# Fitting a nanobody to a mixed acidic and hydrophobic site

This site poses two chemical problems at once: it has leucines and other nonpolar side chains to bury, right beside glutamates that need water or a polar partner. It belongs to an ArsR family transcriptional regulator from Halobacteria, and the binder is a nanobody (VHH). All structures and outcomes here are computed, with no experimental confirmation.

Target sequence: MSASDAEAVNDDPSIDRWERVRDLPPSAKLVAKVLEYEETLSQSELAEETLLPPRTVRYALTRLEEADAVESRFSFTDARKRLYTLAL

Starting nanobody: QVQLQESGGGSVQAGGSLKLSCAASGRETKPLPIGWFRQAPGQDREFVATIFIKILDFYADSVKGRFTISRDNAKNTGYLQMNSLKPEDTAVYYCAARRSRRADEQGRSKYWGQGTQVTVSS

Folding the sequences together gives this model.
Amino acid sequence: MSASDAEAVNDDPSIDRWERVRDLPPSAKLVAKVLEYEETLSQSELAEETLLPPRTVRYALTRLEEADAVESRFSFTDARKRLYTLAL
Amino acid sequence: QVQLQESGGGSVQAGGSLKLSCAASGRETKPLPIGWFRQAPGQDREFVATIFIKILDFYADSVKGRFTISRDNAKNTGYLQMNSLKPEDTAVYYCAARRSRRADEQGRSKYWGQGTQVTVSS
């Protein structure tokens, strides 16, 4: 095994899964933390839960998606609504 | 029901400081986000800061570095320390808090205080 494959640390289930959000803006960390508590929320529900402006929530979710820290799906009960879940 | 009461507003000269308090009463046992908003005459209400639990906070760009949000969970009270105040900080300041995890049956998940006036003279 080559030492140059230090990314093998990413395969260890005991590694802090929050490392993917460590360098993200405070808004993204706040949204991620609320999703940990609430599990699955829409964008509007996240704005309510965080008291952040809606555009700040959208930005935070973009950053979290770019970091593969959240995933989304459309709601079965309202196909216009995306639901976000923590993917850490 | 959560009721919120702001205090600590007043008049100060530019460069001065004020500390606002937001006392929450009611039956919430878990930490709520507490936020601060403000509204100047003729303007829409604008976001100032929010804090979730004691360590996750976020600020509007216009107040970053001058304002500090904090909370005391034992007293169920949020605070906004405002330093280096400018005339453009003049506004009615409102606190907001989230009800517990679920909205009420009518969809309401957020509560507002009555507001406290902050006036900064040049």
């Amino acid at each position: 095994m080559s030492a140059s494959d230090a990314e093998a640390v990413n395969d260890d289930p005991s590694i802090d899964r929050w490392e993917r959000v460590r360098d993200l803006p405070p808004s993204a960390k706040l949204v991620a933390k609320v999703l940990e508590y609430e599990e699955t929320l829409s964008q509007s529900e996240l704005a309510e839960e965080t008291l952040l402006p809606p555009r700040t929530v959208r930005y935070a979710l973009t950053r979290l998606e770019e970091a593969d820290a959240v995933e989304s799906r459309f709601s079965f009960t309202d196909a216009r609504k995306r639901l976000y879940t923590l993917a850490l | 029901q959560v009721q919120l009461q702001e205090s600590g507003g007043g008049s100060v000269q530019a460069g001065g400081s004020l500390k606002l308090s937001c006392a929450a009463s009611g039956r919430e046992t878990k930490p709520l986000p507490i936020g601060w908003f403000r509204q100047a005459p003729g303007q829409d209400r604008e976001f100032v800061a929010t804090i979730f639990i004691k360590i996750l906070d976020f600020y509007a760009d216009s107040v970053k570095g001058r304002f500090t949000i904090s909370r005391d969970n034992a007293k169920n009270t949020g605070y906004l320390q405002m330093n280096s105040l400018k005339p453009e900080d003049t506004a009615v300041y409102y606190c907001a808090a989230r009800r517990s995890r679920r909205a009420d049956e009518q969809g309401r998940s957020k509560y507002w205080g009555q507001g406290t006036q902050v006036t900064v003279s040049s």

Numbering is sequential along each chain, not an antibody scheme. Each variant is built on and compared with the incumbent, the best design so far.

## 1. A96F

When A96F is introduced into the starting design, predicted binding is greatly weakened. A96, in CDR3, only grazes target L51, and the variant has no reliably modelled pose. A phenyl ring may need more room than this spot offers.

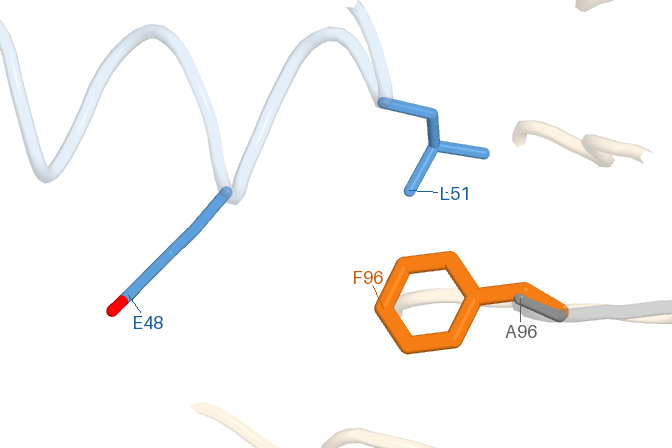
A96F near target E48 and L51, with the old side chain gray, the new one orange and target residues blue. Throughout, dashed lines are the polar contacts of just the one model drawn; only those that persist from model to model count as bonds in the text.

## 2. T50V/F52H

If T50V/F52H is tested, it is expected to come out behind the incumbent. In CDR2, binder T50 hydrogen-bonds to the backbone of target T50 and rests on target L52, while F52 covers target L30, K33, V34 and Y37. Valine lacks the hydroxyl and histidine makes the ring more polar, so either could be responsible.

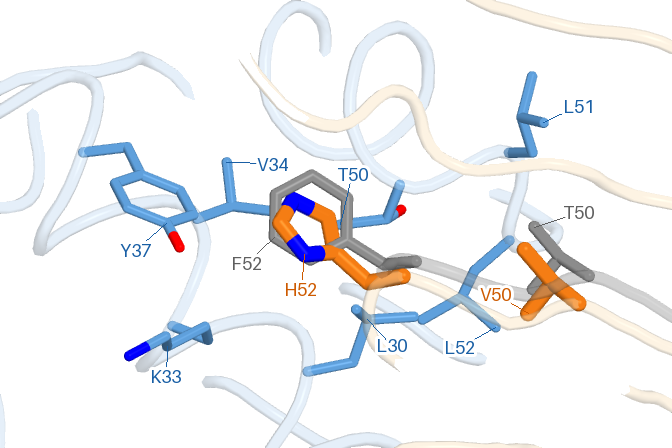
T50V/F52H with target L30, K33, V34, Y37, T50 and L52.

## 3. F52H/R98G

F52H/R98G leaves the predicted hold on the target looser than the incumbent's. Besides altering the ring at binder position 52, it removes a CDR3 arginine that lies against target E48 and forms a salt bridge with target E49. Both losses could matter, and this variant cannot separate them.

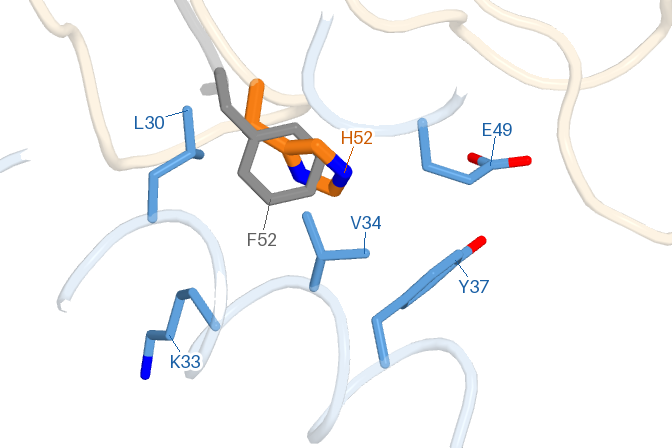
F52H with target L30, K33, V34, Y37 and E49.

## 4. S109D

Relative to the incumbent, S109D is predicted to bind about the same, and it is not kept. Neither serine nor aspartate at this CDR3 position touches the target consistently. Binder L56 picks up a contact with target L30, without evident benefit.

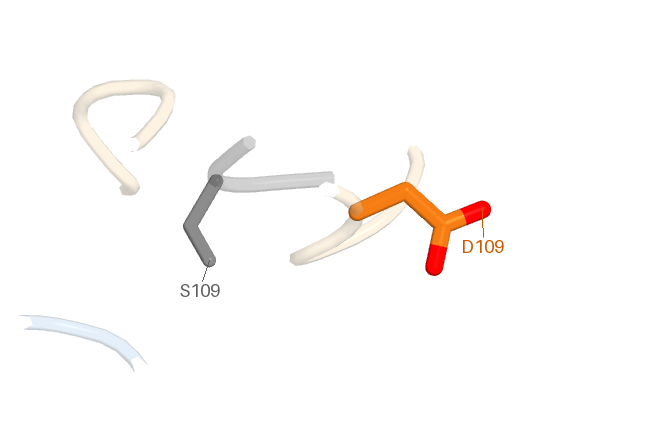
S109D, with the old binder laid onto the new pose and no target residue close enough to draw.

## 5. F52L/K110W

With F52L/K110W in the incumbent, computed binding is much weaker. Leucine replaces the flat ring lying across target L30, K33, V34 and Y37, and a rigid indole replaces the flexible CDR3 lysine against target L51. Either might spoil the fit, but there is no dependable pose to check.

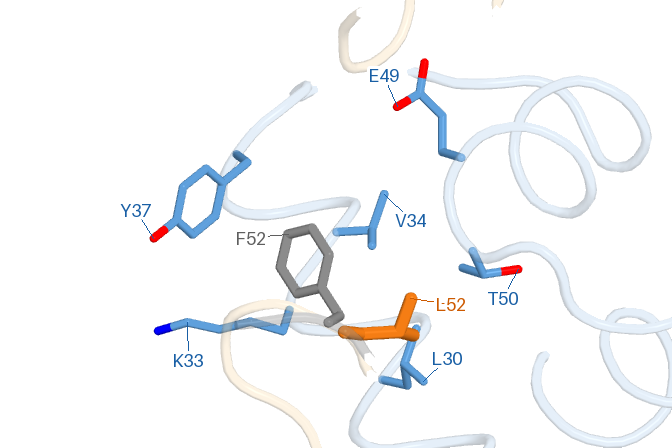
F52L laid onto the earlier design's pose, near target L30, K33, V34 and Y37.

## 6. L56V

Put to the test, L56V is expected to fall behind the incumbent. L56, in CDR2, leans on target K33, whose methylene groups offer a nonpolar surface. Valine is shorter and may not reach it as well.

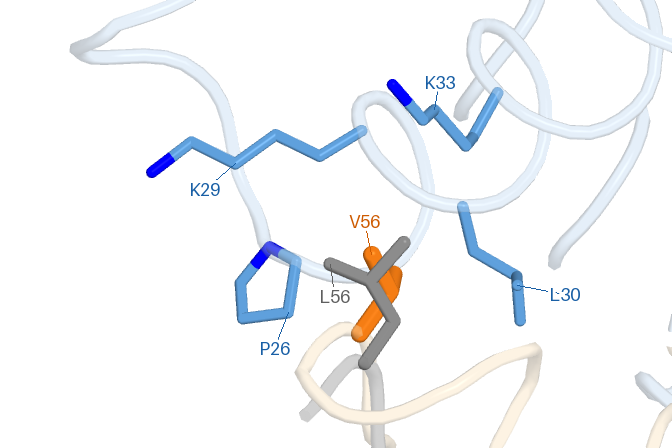
L56V with target P26, K29, L30 and K33.

## 7. F52W

F52W loosens the modelled hold compared with the incumbent. Tryptophan keeps the aromatic character of F52, so aromaticity alone is not enough. Its larger ring system probably fits poorly among target L30, K33, V34 and Y37.

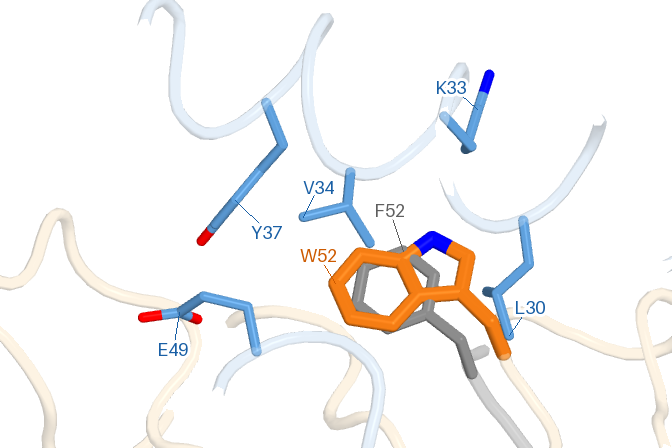
F52W with target L30, K33, V34, Y37 and E49.

## 8. P33R

Against the incumbent, P33R is predicted to bind far worse. P33, in CDR1, sits against target E49 and L51. Arginine could in principle pair with the glutamate, but no convincing pose emerges, suggesting that a long, charged side chain is hard to accommodate here.

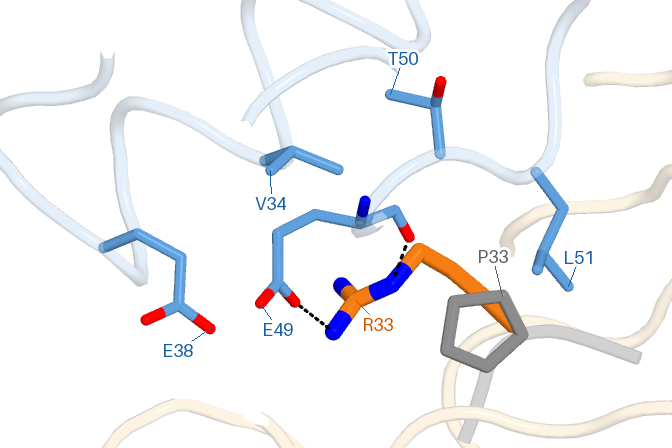
P33R with target V34, E38, E49, T50 and L51.

## 9. G35R

When G35R is introduced, predicted binding drops sharply. G35, at the end of CDR1, has no side chain and just brushes target L51. Arginine probably forces both bulk and charge against that leucine.

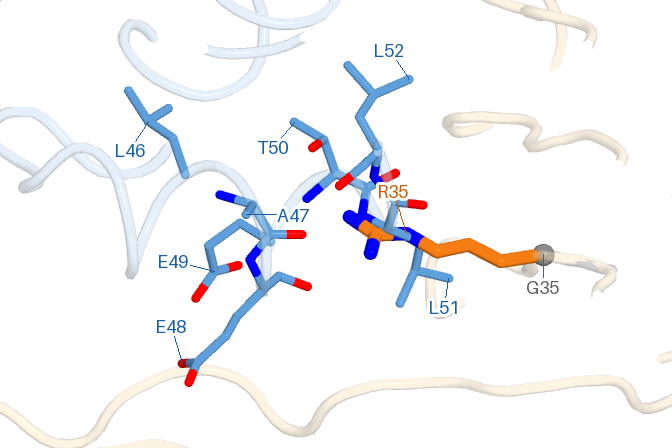
G35R laid onto the earlier design's pose, beside target residues L46 through L52.

## 10. F58L

If F58L is tested, it is expected to finish far behind the incumbent. F58, in CDR2, contacts target S27, L52 and T56. Leucine is also hydrophobic, so its branched shape may be the trouble, though without a trustworthy pose the cause stays open.

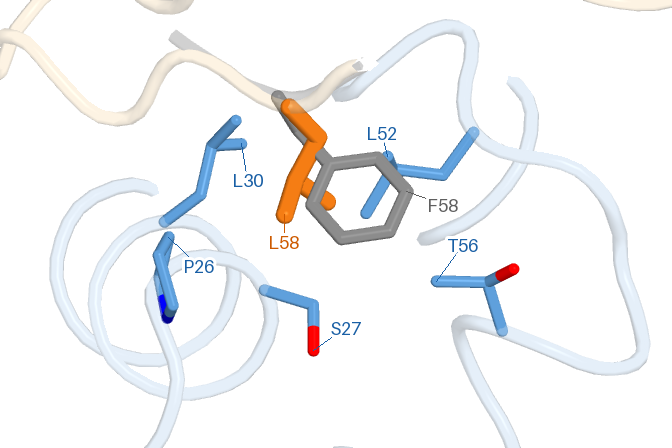
F58L laid onto the earlier design's pose, near target S27, L30, L52 and T56.

## 11. I53P

I53P leaves the computed hold much looser than the incumbent's. Binder I53 makes only a glancing contact with target Y37, seemingly too little to explain the drop. Proline restricts the backbone and removes an amide hydrogen, so it may distort CDR2.

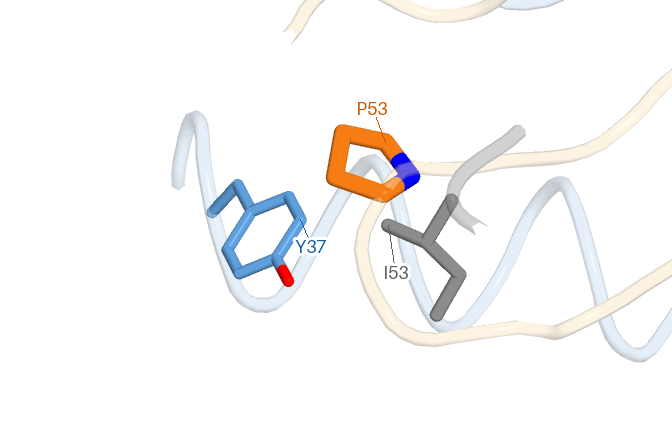
I53P beside target Y37.

## 12. R98K

Relative to the incumbent, R98K is predicted to bind better, and it is carried forward. Like arginine, lysine lies against target E48 and E49 and forms a salt bridge with E49. Its slimmer charged tip may fit more easily, but the unchanged contacts do not explain the gain.

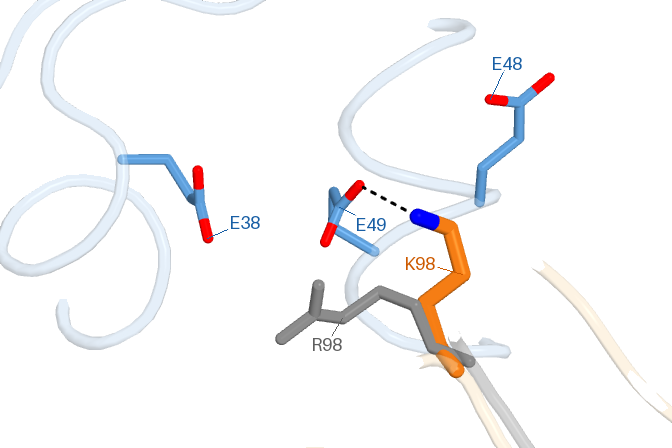
R98K with target E38, E48 and E49.

## 13. F52V

When F52V is added to the incumbent, which now carries K98, modelled binding is greatly weakened. Valine is too small to span target L30, K33, V34 and Y37 as the ring does. In this background, the lost coverage presumably goes uncompensated.

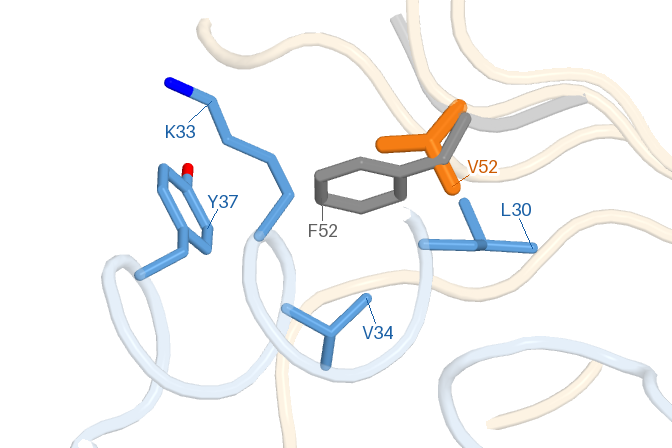
F52V with target L30, K33, V34 and Y37.

## 14. R101S

In a test, R101S is expected to trail the incumbent. R101, in CDR3, contacts target E38, L41 and E49, forming a salt bridge with E38. Serine only skims the two glutamates, so the loss of reach and positive charge is the likely cost.

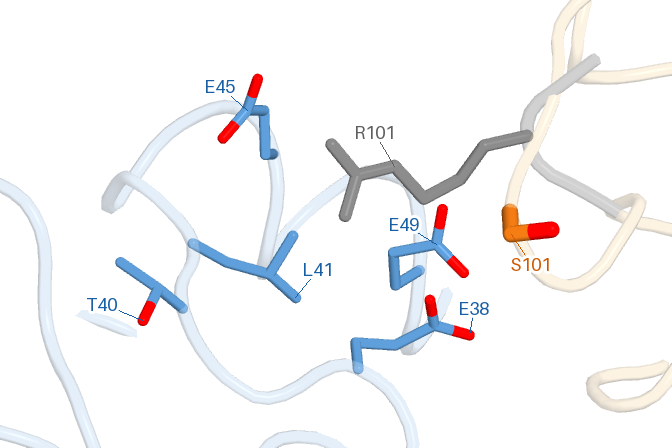
R101S with target E38, L41, E45 and E49.

## 15. P33K

P33K leaves the predicted hold far looser than the incumbent's. Binder P33 rests on target L51, and the lysine variant cannot be placed with confidence. As with arginine, a long cation seems unsuited to this spot despite the acids nearby.

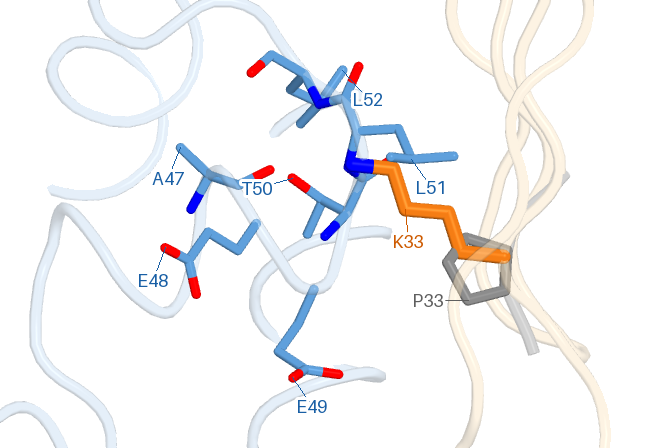
P33K laid onto the earlier design's pose, beside target residues A47 through L52.

## 16. L56F

Compared with the incumbent, L56F is predicted to bind better, and it is kept alongside R98K. Leucine touches only target K33, whereas phenylalanine spreads over target K29, L30 and K33, plausibly burying more of that helix's nonpolar surface. Elsewhere, binder K30 gains a salt bridge with target E38, binder P31 meets target Y37, and binder I53 reaches target K33.

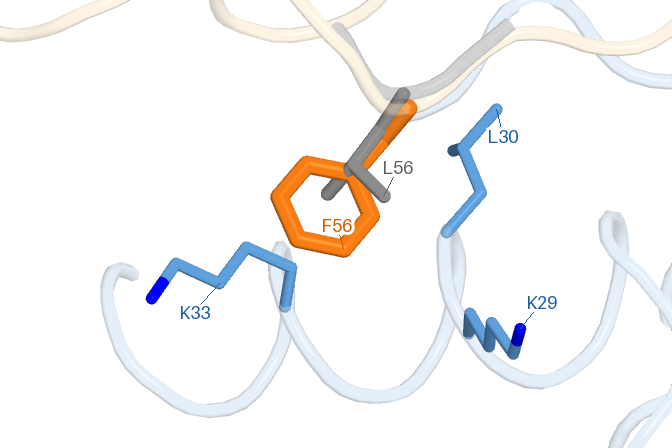
L56F with target K29, L30 and K33.

## 17. P33T/F52V

When P33T/F52V is introduced, predicted binding improves, and both changes join the incumbent. T33 keeps proline's contacts with target T50 and L51 and adds a hydrogen bond to the backbone of target E49. V52 retains target L30 and V34 but gives up K33 and Y37.

The surroundings shift too. Binder L32 now meets target Y37, framework F37 meets target L51, and binder S100 hydrogen-bonds to target E38. Binder K30, P31 and A96 lose their respective contacts with target E38, Y37 and L51.

F52V alone fares badly in variant 13, so context evidently matters. T33 may compensate, or F56 may now cover enough of the same helix. Neither new change is isolated in this background.

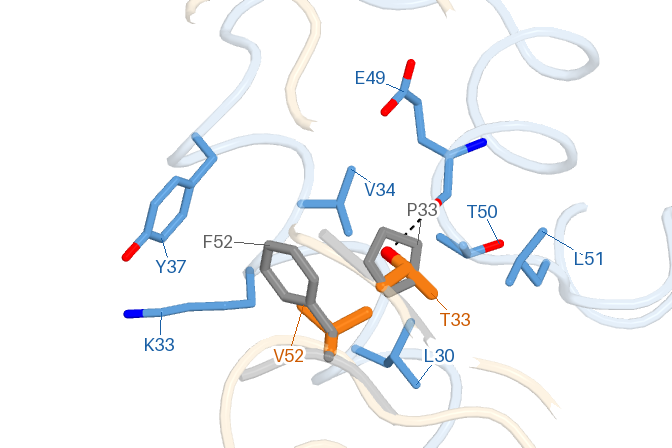
P33T/F52V with target L30, K33, V34, Y37, E49, T50 and L51.

## 18. F58A

If F58A is tested, it is expected to come out about level with the incumbent, so F58 stays. The ring's packing against target S27, L52 and T56 gives way to faint contacts with S27, L30 and L52, and binder I53 loses target Y37. The contacts do not explain why this costs so little when F58L costs so much, although the backgrounds differ.

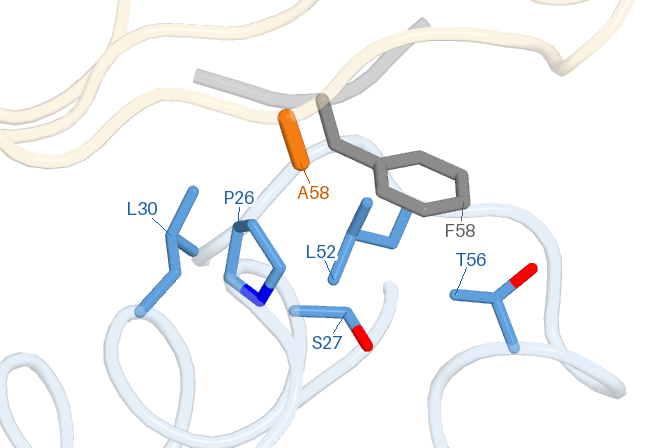
F58A with target S27, L30, L52 and T56.

## 19. R108Y

R108Y leaves the modelled hold far looser than the incumbent's. R108, in CDR3, has no persistent target contact, and the variant has no reliable pose, so contacts offer no explanation. An effect on loop shape or overall charge is possible.

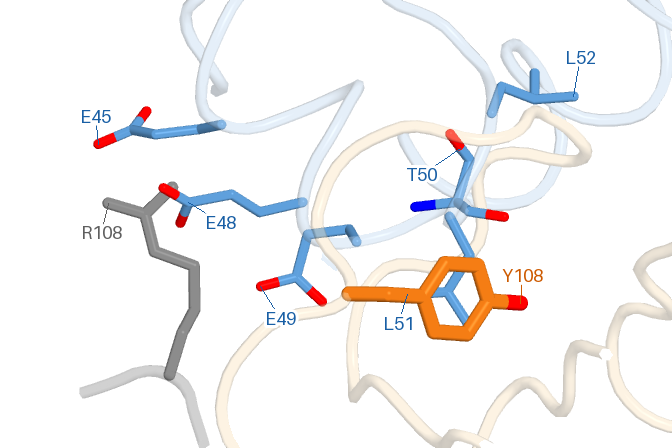
R108Y laid onto the earlier design's pose, near target E45, E48, E49 and L51.

## What this target wants from a binder

The best design is variant 17, carrying P33T/F52V/L56F/R98K. It is predicted to bind far better than the start, with a confidently modelled interface.

Final sequence: QVQLQESGGGSVQAGGSLKLSCAASGRETKPLTIGWFRQAPGQDREFVATIVIKIFDFYADSVKGRFTISRDNAKNTGYLQMNSLKPEDTAVYYCAAKRSRRADEQGRSKYWGQGTQVTVSS

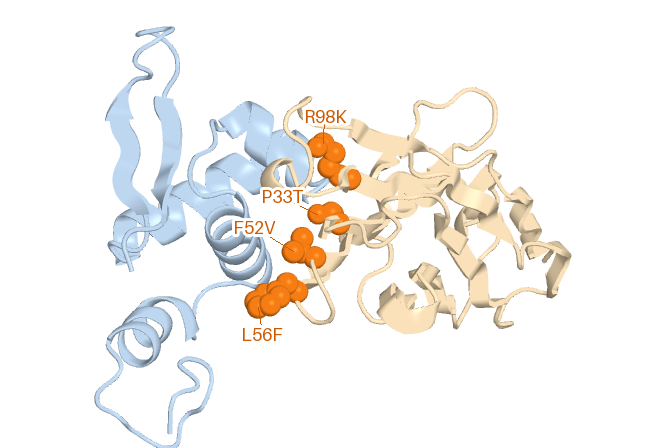
The final complex, with the target pale blue, the binder pale orange and side chains that differ from the start as orange spheres.

The predictions favor hydrophobic coverage of the target helix from K29 to Y37, shared among binder L32, V52, I53 and F56. Position 56 does best with an aromatic ring, while the size that suits position 52 appears to depend on its neighbors. Binder F37, F47, F58 and K110 cover the target loop from L51 to P53, although the F58 ring appears dispensable in the final background. Threonines at binder positions 33 and 50 combine compact packing with hydrogen bonds to the target backbone.

Facing the glutamates, the predictions favor a cationic, polar CDR3. Binder K98 pairs with target E49, R101 with E45, and R102 with E39, while binder S100 and R101 hydrogen-bond to target E38.

They disfavor long cations at binder position 33, arginine at 35, phenylalanine at 96, proline at 53, tryptophan at 52, leucine at 58, tyrosine at 108, and shorter side chains at 56 or 101. Positive charge seems most useful where CDR3 reaches the acids, with compact residues in CDR1 where it approaches target L51.